Editing a minibinder against a Rhizobium VapC toxin

Our target is a VapC family toxin from a type II toxin-antitoxin system in Rhizobium.

Target sequence: MTASFLLDTSVLSETSRPSPRREIIRFLHTAGNLYISVASLFELQLGIVQLLSTNPTKAIRLSEWYSQLLKSGIPILPTTSAVTDIMASLSSDPLLRNLAVPRVDCKKIKGGQDLHIAAASLAHRLPIATLDTKDFLLINSVYPLIGVYNPLNEQWHARMEPLGYDCMASMPDMALDRQK

Starting minibinder: NIILLLIIANGALSHMGDKAFESIKKYFDELKKYNKPYEDLTKDQKKKVKEFFKEFKEFVEEFEEDFDFDDDWDDDDDDFDLLDQADLYLELLD

Computed backbone of the complex, before any changes:
């Protein structure tokens, strides 16, 4: 059974290493279709730009990797009106308020794209692969995500249940509606 | 799915030299054809992928002792070297 994934930034950045951890290599091999959000591209490029001042040699190598990623043809999910509608709904929730506002009092910009990545996941009905599950699990507690999978520990930290039983049951989730 | 493994391996080859960098173009005209489950690749596509990773291992064997490789790239990566990685690729493809 081969699952497809929206890759968050932490998994993507691992692929910039010459020797990624072997669990990530196994995950990439076994995964179905792979997708990237423009929100992750922003985070990757922001990190590279910020690195230019402290480690320009590494920033140049990461820029070369980033260029290869863009040229590869791997699908990059754009920010459509459907994604922005979902993002507005997530950003308006008081429990998610700290995720909606970038922290400007730190030396680096932190956070700010998890709601965007989650919105892309919901709009495209893709589980998220991530090494940093905490914020996505907070989002999941308010808006159930398709899934949150950590390839390093090989665990689903959240997963919407598949429709594998009688459709006459009073199943409440959106997956049943989509099959029609 | 093989597409990101090709990108990872190509990045590692770029550290080994310009000649190694051209290897991915030798085997693949369009990488996007490989963004799908490995099992959905055709026989010819799987053959090209296996040939590429065999060549990757040969390059790693030829140049490994010449590389001072790891401190710039990461702080916590480390008991895993490129030869072990090359063997892992071939194991996964078979």
């Amino acid at each position: 059974m081969t699952a497809s994934f929206l890759l968050d930034t932490s998994v993507l950045s691992e692929t910039s290493r010459p020797s990624p951890r072997r669990e990530i290599i196994r995950f990439l091999h076994t995964a179905g279709n792979l997708y990237i959000s423009v929100a992750s591209l922003f985070e990757l490029q922001l990190g590279i730009v910020q690195l230019l001042s402290t480690n320009p040699t590494k920033a140049i190598r990461l820029s070369e990797w980033y260029s290869q990623l863009l040229k590869s043809g791997i699908p990059i999910l754009p920010t459509t009106s459907a994604v922005t509608d979902i993002m507005a709904s997530l950003s308006s929730d008081p429990l998610l308020r700290n995720l909606a506002v970038p922290r400007v009092d730190c030396k680096k910009i932190k956070g700010g794209q998890d709601l965007h990545i989650a919105a892309a996941s919901l709009a495209h009905r893709l589980p998220i692969a991530t090494l940093d599950t905490k914020d996505f699990l907070l989002i999941n507690s308010v808006y159930p995500l398709i899934g949150v999978y950590n390839p390093l520990n090989e665990q689903w930290h959240a997963r919407m249940e598949p429709l594998g039983y009688d459709c006459m049951a009073s199943m409440p989730d959106m997956a049943l509606d989509r099959q029609k | 799915n093989i597409i990101l493994l090709l990108i990872i391996a190509n990045g590692a080859l770029s550290h080994m030299g310009d000649k190694a960098f051209e290897s991915i173009k030798k085997y693949f005209d369009e990488l996007k054809k490989y963004n799908k489950p490995y099992e959905d690749l055709t026989k010819d596509q799987k053959k090209k992928v296996k040939e590429f990773f065999k060549e990757f291992k040969e390059f790693v064997e030829e140049f490994e002792e010449d590389f001072d490789f790891d401190d710039d790239w990461d702080d916590d990566d480390d008991d895993f070297d490129l030869l072990d990685q090359a063997d892992l690729y071939l194991e996964l493809l078979d």

Nothing here is measured in a lab; every structure and every effect is a computed prediction.

We begin with L4A and L5I, and for this mutant we'd expect much weaker binding than the starting design's. Binder L4 normally rests against target L28, L34 and I74, and its neighbor L5 against target I25, L28 and H29. The mutant has no reliable pose to inspect, but alanine plausibly leaves a hydrophobic gap.

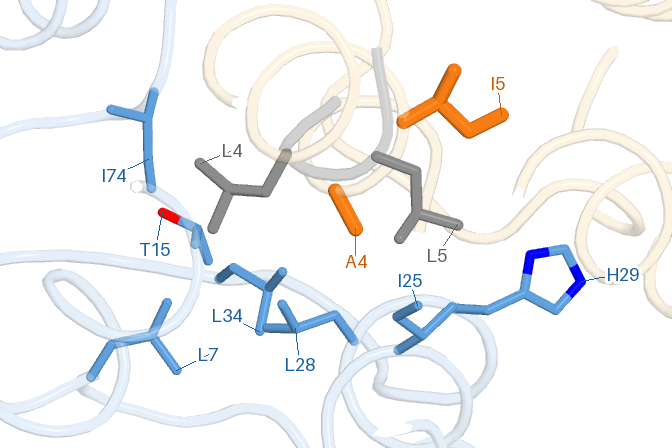
L4A and L5I near target L28, L34 and I74, with old side chains gray, new ones orange and target residues blue. Each close-up shows one of several predicted models, with close polar atoms joined by dashes; the text follows the consensus of the predictions, so the two can differ.

The K32F, P37V, D72T mutant's affinity is estimated to be far below that of the running best, still our starting design. Binder position 32 trades a backbone hydrogen bond with target S72 for packing on Q68. Binder V37 keeps proline's contact with target G32, while binder position 72 moves from grazing target K58 to touching R17. The lost hydrogen bond may matter, but we can't separate the edits.

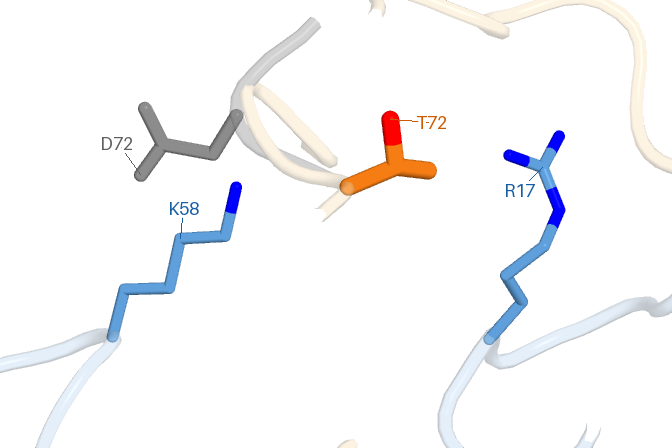
D72T with target R17 and K58, the old binder overlaid on the new pose.

With D72P and Q85P, the modelled binder appears to hold on much less tightly, and its placement becomes uncertain. Binder D72 only brushed the target, whereas binder Q85 hydrogen-bonded to target S19 and the backbone of P18. Proline can't supply those bonds and tends to disrupt a helix, so Q85P is the likelier cause.

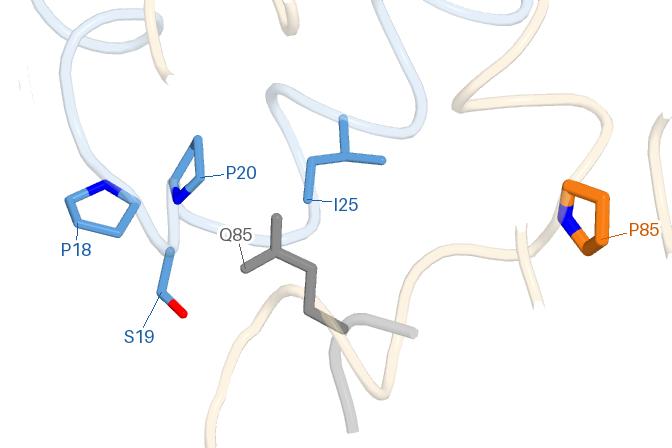
Q85P near target P18, S19 and I25, the mutant overlaid on the earlier pose.

The I7T, D77E mutant shows sharply reduced predicted binding, with no dependable pose. Binder I7 lay at the edge of target W65, Q68, L69 and S72, and binder D77 just reached target R17. Threonine may be too polar for that partly greasy patch, though such light contacts hardly explain the drop.

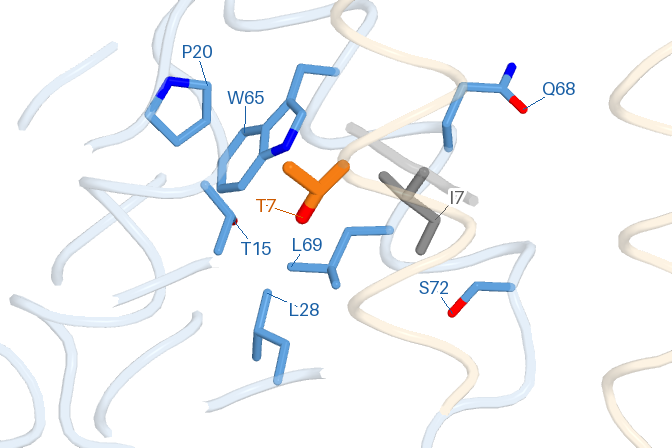
I7T beside target W65, Q68, L69 and S72.

Carrying L5I and D72N, the computed complex appears about as stable as the running best. Binder I5 meets the same target residues as leucine, and binder N72 makes a backbone hydrogen bond to target K58, although binder Q85 loses its bond to target P18. We don't keep these edits, but the tolerance of L5I here points to L4A as the main trouble earlier.

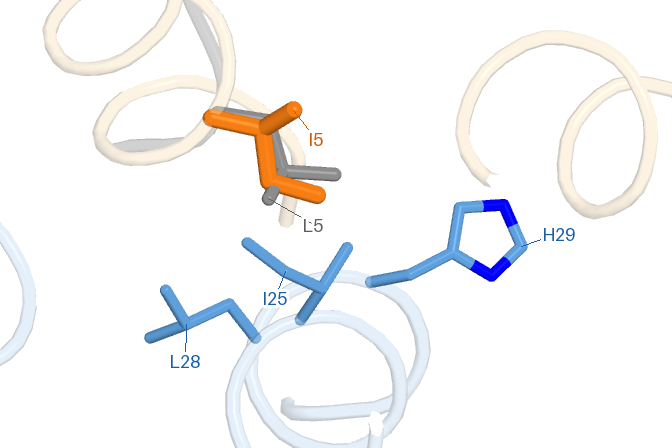
L5I against target I25, L28 and H29.

Introduced into the running best, S23K and D77R produce a predicted gain in binding. Neither new side chain touches the target steadily, although binder W73 now leans on target K58. Adding positive charge might help a very acidic binder loop settle, but the contacts don't establish why this works. Both edits go forward into a new running best.

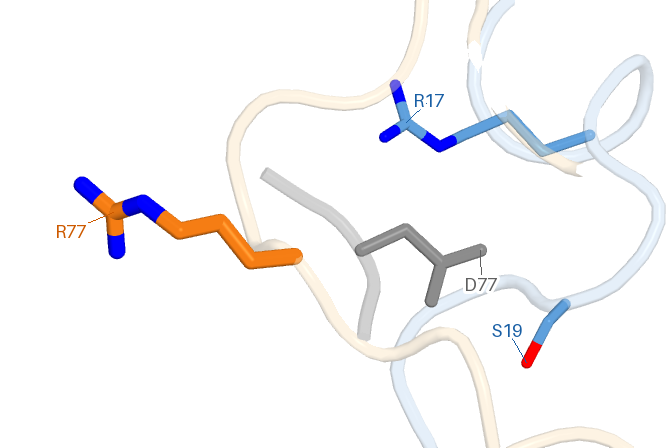
D77R near target R17 and S19.

For L5Y, N35S and E39D together, we'd expect binding far weaker than the running best's, and no trustworthy pose emerges. Binder N35 barely reached the target, and binder E39 had no steady contact. Suspicion falls on binder position 5, where a bulky tyrosine may not fit against target I25, L28 and H29 as leucine and isoleucine do.

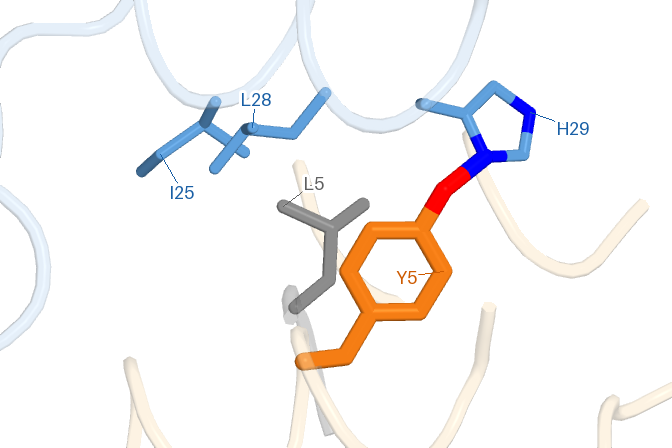
L5Y among target I25, L28 and H29.

The Y38D, D70S mutant's affinity is estimated to be much lower than that of the running best, and its pose is unresolved. Binder Y38 only skimmed target H29, and binder D70 made no lasting contact. Losing the aromatic ring could unsettle the binder's own loop, but the interface offers little explanation.

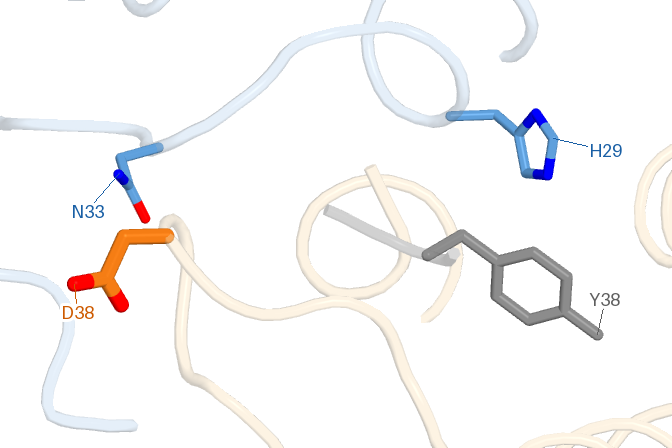
Y38D near target H29 and N33, the mutant overlaid on the earlier pose.

With E22K, P37M and K43D, the binder appears in the prediction to bind less tightly. Both charge reversals lie away from the interface. Binder M37 keeps the contact with target G32 and adds T2, while binder W73 shifts from target K58 to S13. Extra contacts evidently guarantee nothing, and no single edit can take the blame.

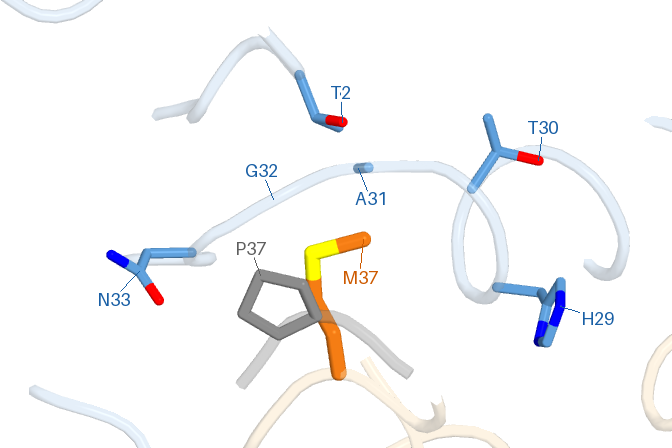
P37M beside target T2 and G32.

The F21M, L31V, F69Y mutant shows improved predicted binding. Curiously, none of the new residues touches the target steadily, whereas binder F21 had grazed target Q68 and K71, binder L31 had met target S72, and binder F69 had met target P18. Elsewhere, binder F28 settles on target Q68, and binder N35 packs on target I74 and hydrogen-bonds to the backbone of G73, while binder K32 loses its bond to target S72. The benefit may come from reseating the binder. All three edits join the running best.

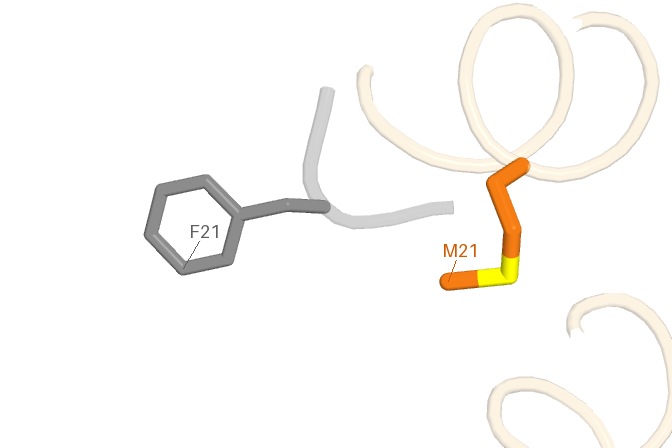
F21M, with the old binder overlaid on the new pose and no target residue close enough to draw.

Carrying N1P, G11N and R77N, the modelled complex appears less stable than the running best. Binder N1 had hydrogen-bonded to the backbone of target L28, H29, A31 and G32; proline simply packs on target L34 and I74. Binder N11 gains a bond to the backbone of target S16. Binder R77, which in the running best now forms a salt bridge with target E14 despite the nearby positive R17 and R21, gives way to an asparagine that scarcely touches. Either loss could contribute.

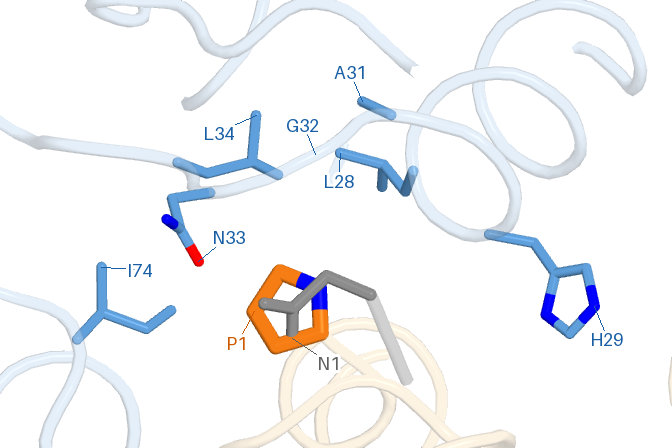
N1P near target L28, H29, A31, G32, L34 and I74.

Introducing P37G and F80V produces a large predicted loss in binding. Binder G37 gains a backbone hydrogen bond with target A31, but glycine may loosen the loop. Binder F80 had covered target P18 and S19, and the smaller valine hardly reaches S19. Binder I3 and L4 also lose some packing, suggesting a wider shift.

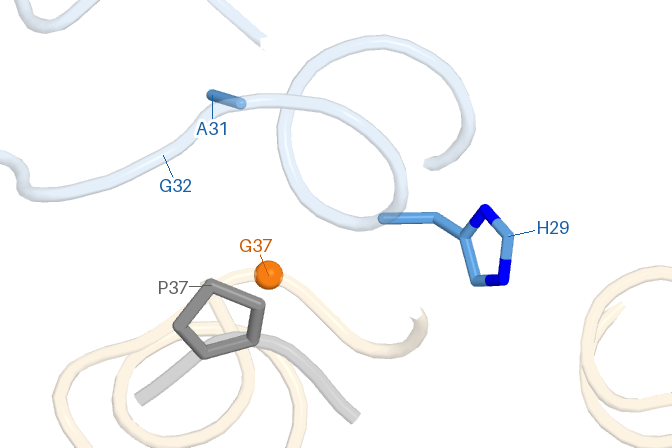
P37G beside target H29, A31 and G32.

For the L4I, W73N, L88R mutant, we'd expect far weaker binding than the running best's, with no convincing pose. Isoleucine reshapes binder position 4 against target L28, L34 and I74. Asparagine removes the binder ring that lay on target R17 and K58. Arginine puts a positive charge where binder L88 touched target I25 and the positive R22. Any of these could hurt.

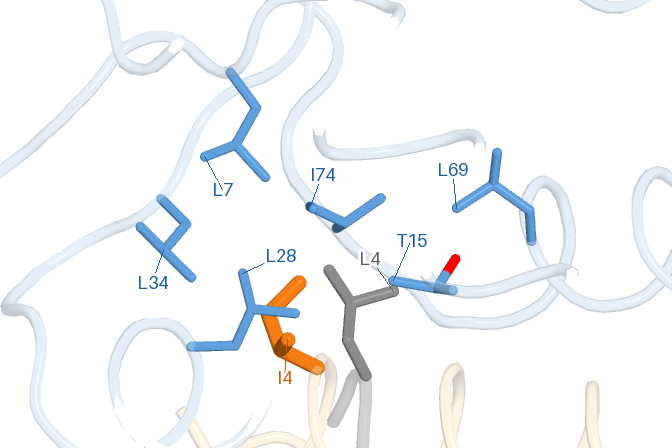
L4I among target L28, L34 and I74.

The N1P, P37Q, D68E mutant's affinity is estimated to be close to that of the running best. Binder P1 again gives up the backbone bonds, but binder Q37 now bonds to the backbone of target A31 and G32. Binder position 68 loses its salt bridge with target R61, which gains a hydrogen bond from binder S14. These may be even trades, or N1P may cost little, leaving R77N or G11N behind the earlier decline. The running best stays.

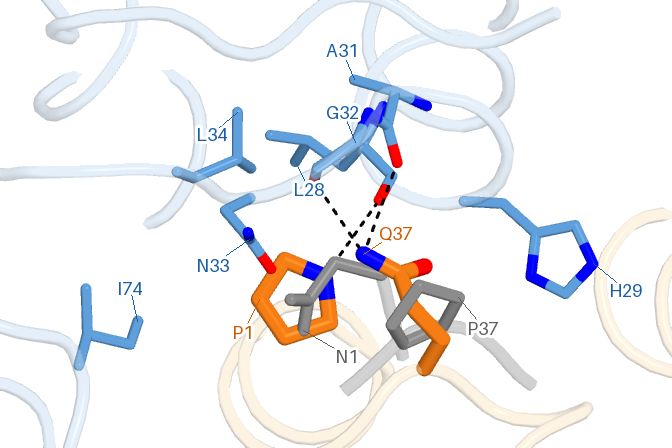
N1P and P37Q around target A31, G32, L34 and I74.

With N1D, I7M and L88H, the binder is predicted to bind far less tightly, and it finds no clear pose. Aspartate brings negative charge near the target backbone carbonyls around binder position 1. Methionine changes the binder side chain resting on target Q68, and histidine replaces the binder leucine against target R22 and I25 with a polar ring. Each is a plausible cause, and none is tested alone.

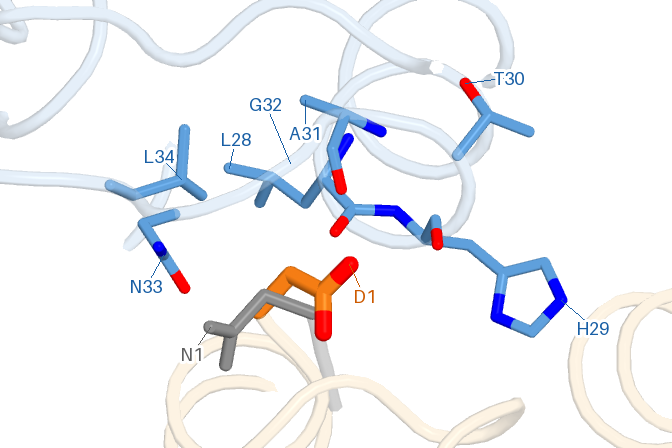
N1D near target L28, H29, A31 and G32.

The best design overall therefore carries F21M, S23K, L31V, F69Y and D77R. It has a confidently modelled interface and is predicted to bind far better than the start.

Final sequence: NIILLLIIANGALSHMGDKAMEKIKKYFDEVKKYNKPYEDLTKDQKKKVKEFFKEFKEFVEEFEEDFDYDDDWDDDRDDFDLLDQADLYLELLD

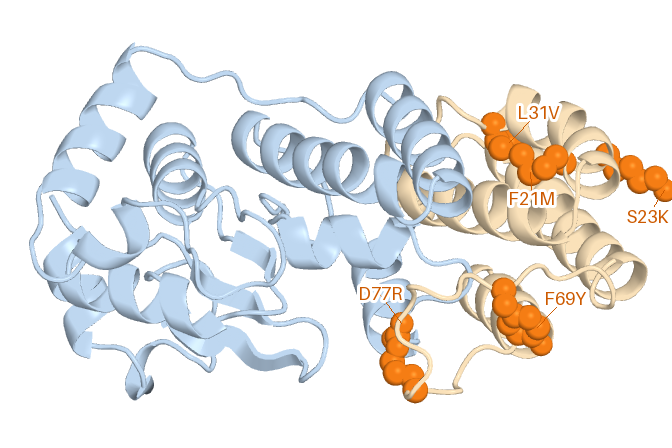
The final complex, with the target pale blue, the binder pale orange and side chains that differ from the start as orange spheres.

So what does this target want? The predictions favor aliphatic side chains on the binder's first helix: I3 and L4 against target I74, with L4 also on L28 and L34; leucine or isoleucine at position 5 against target I25, L28 and H29; I7 by target Q68; and I8 on target T15 and P20. From the binder's last helix, they favor L88, Y89 and L92 along the target's R22 to H29 stretch, with Q85 hydrogen-bonding to target P18 and S19.

Around that core, the favored design lays binder F80 on target P18 and S19, and binder W73 on target R17 and K58. It pairs binder R77 with target E14, and binder D68 and D70 with target R61. Binder N1 and N35 bond to exposed target backbone, though N1 can be replaced in at least one setting.

The predictions argue against mutants that shrink or reshape binder L4, enlarge L5, put proline at 85, make 7 or 88 polar, or strip the rings from 38, 73 or 80. Since those edits all came with others, treat each warning as an inference.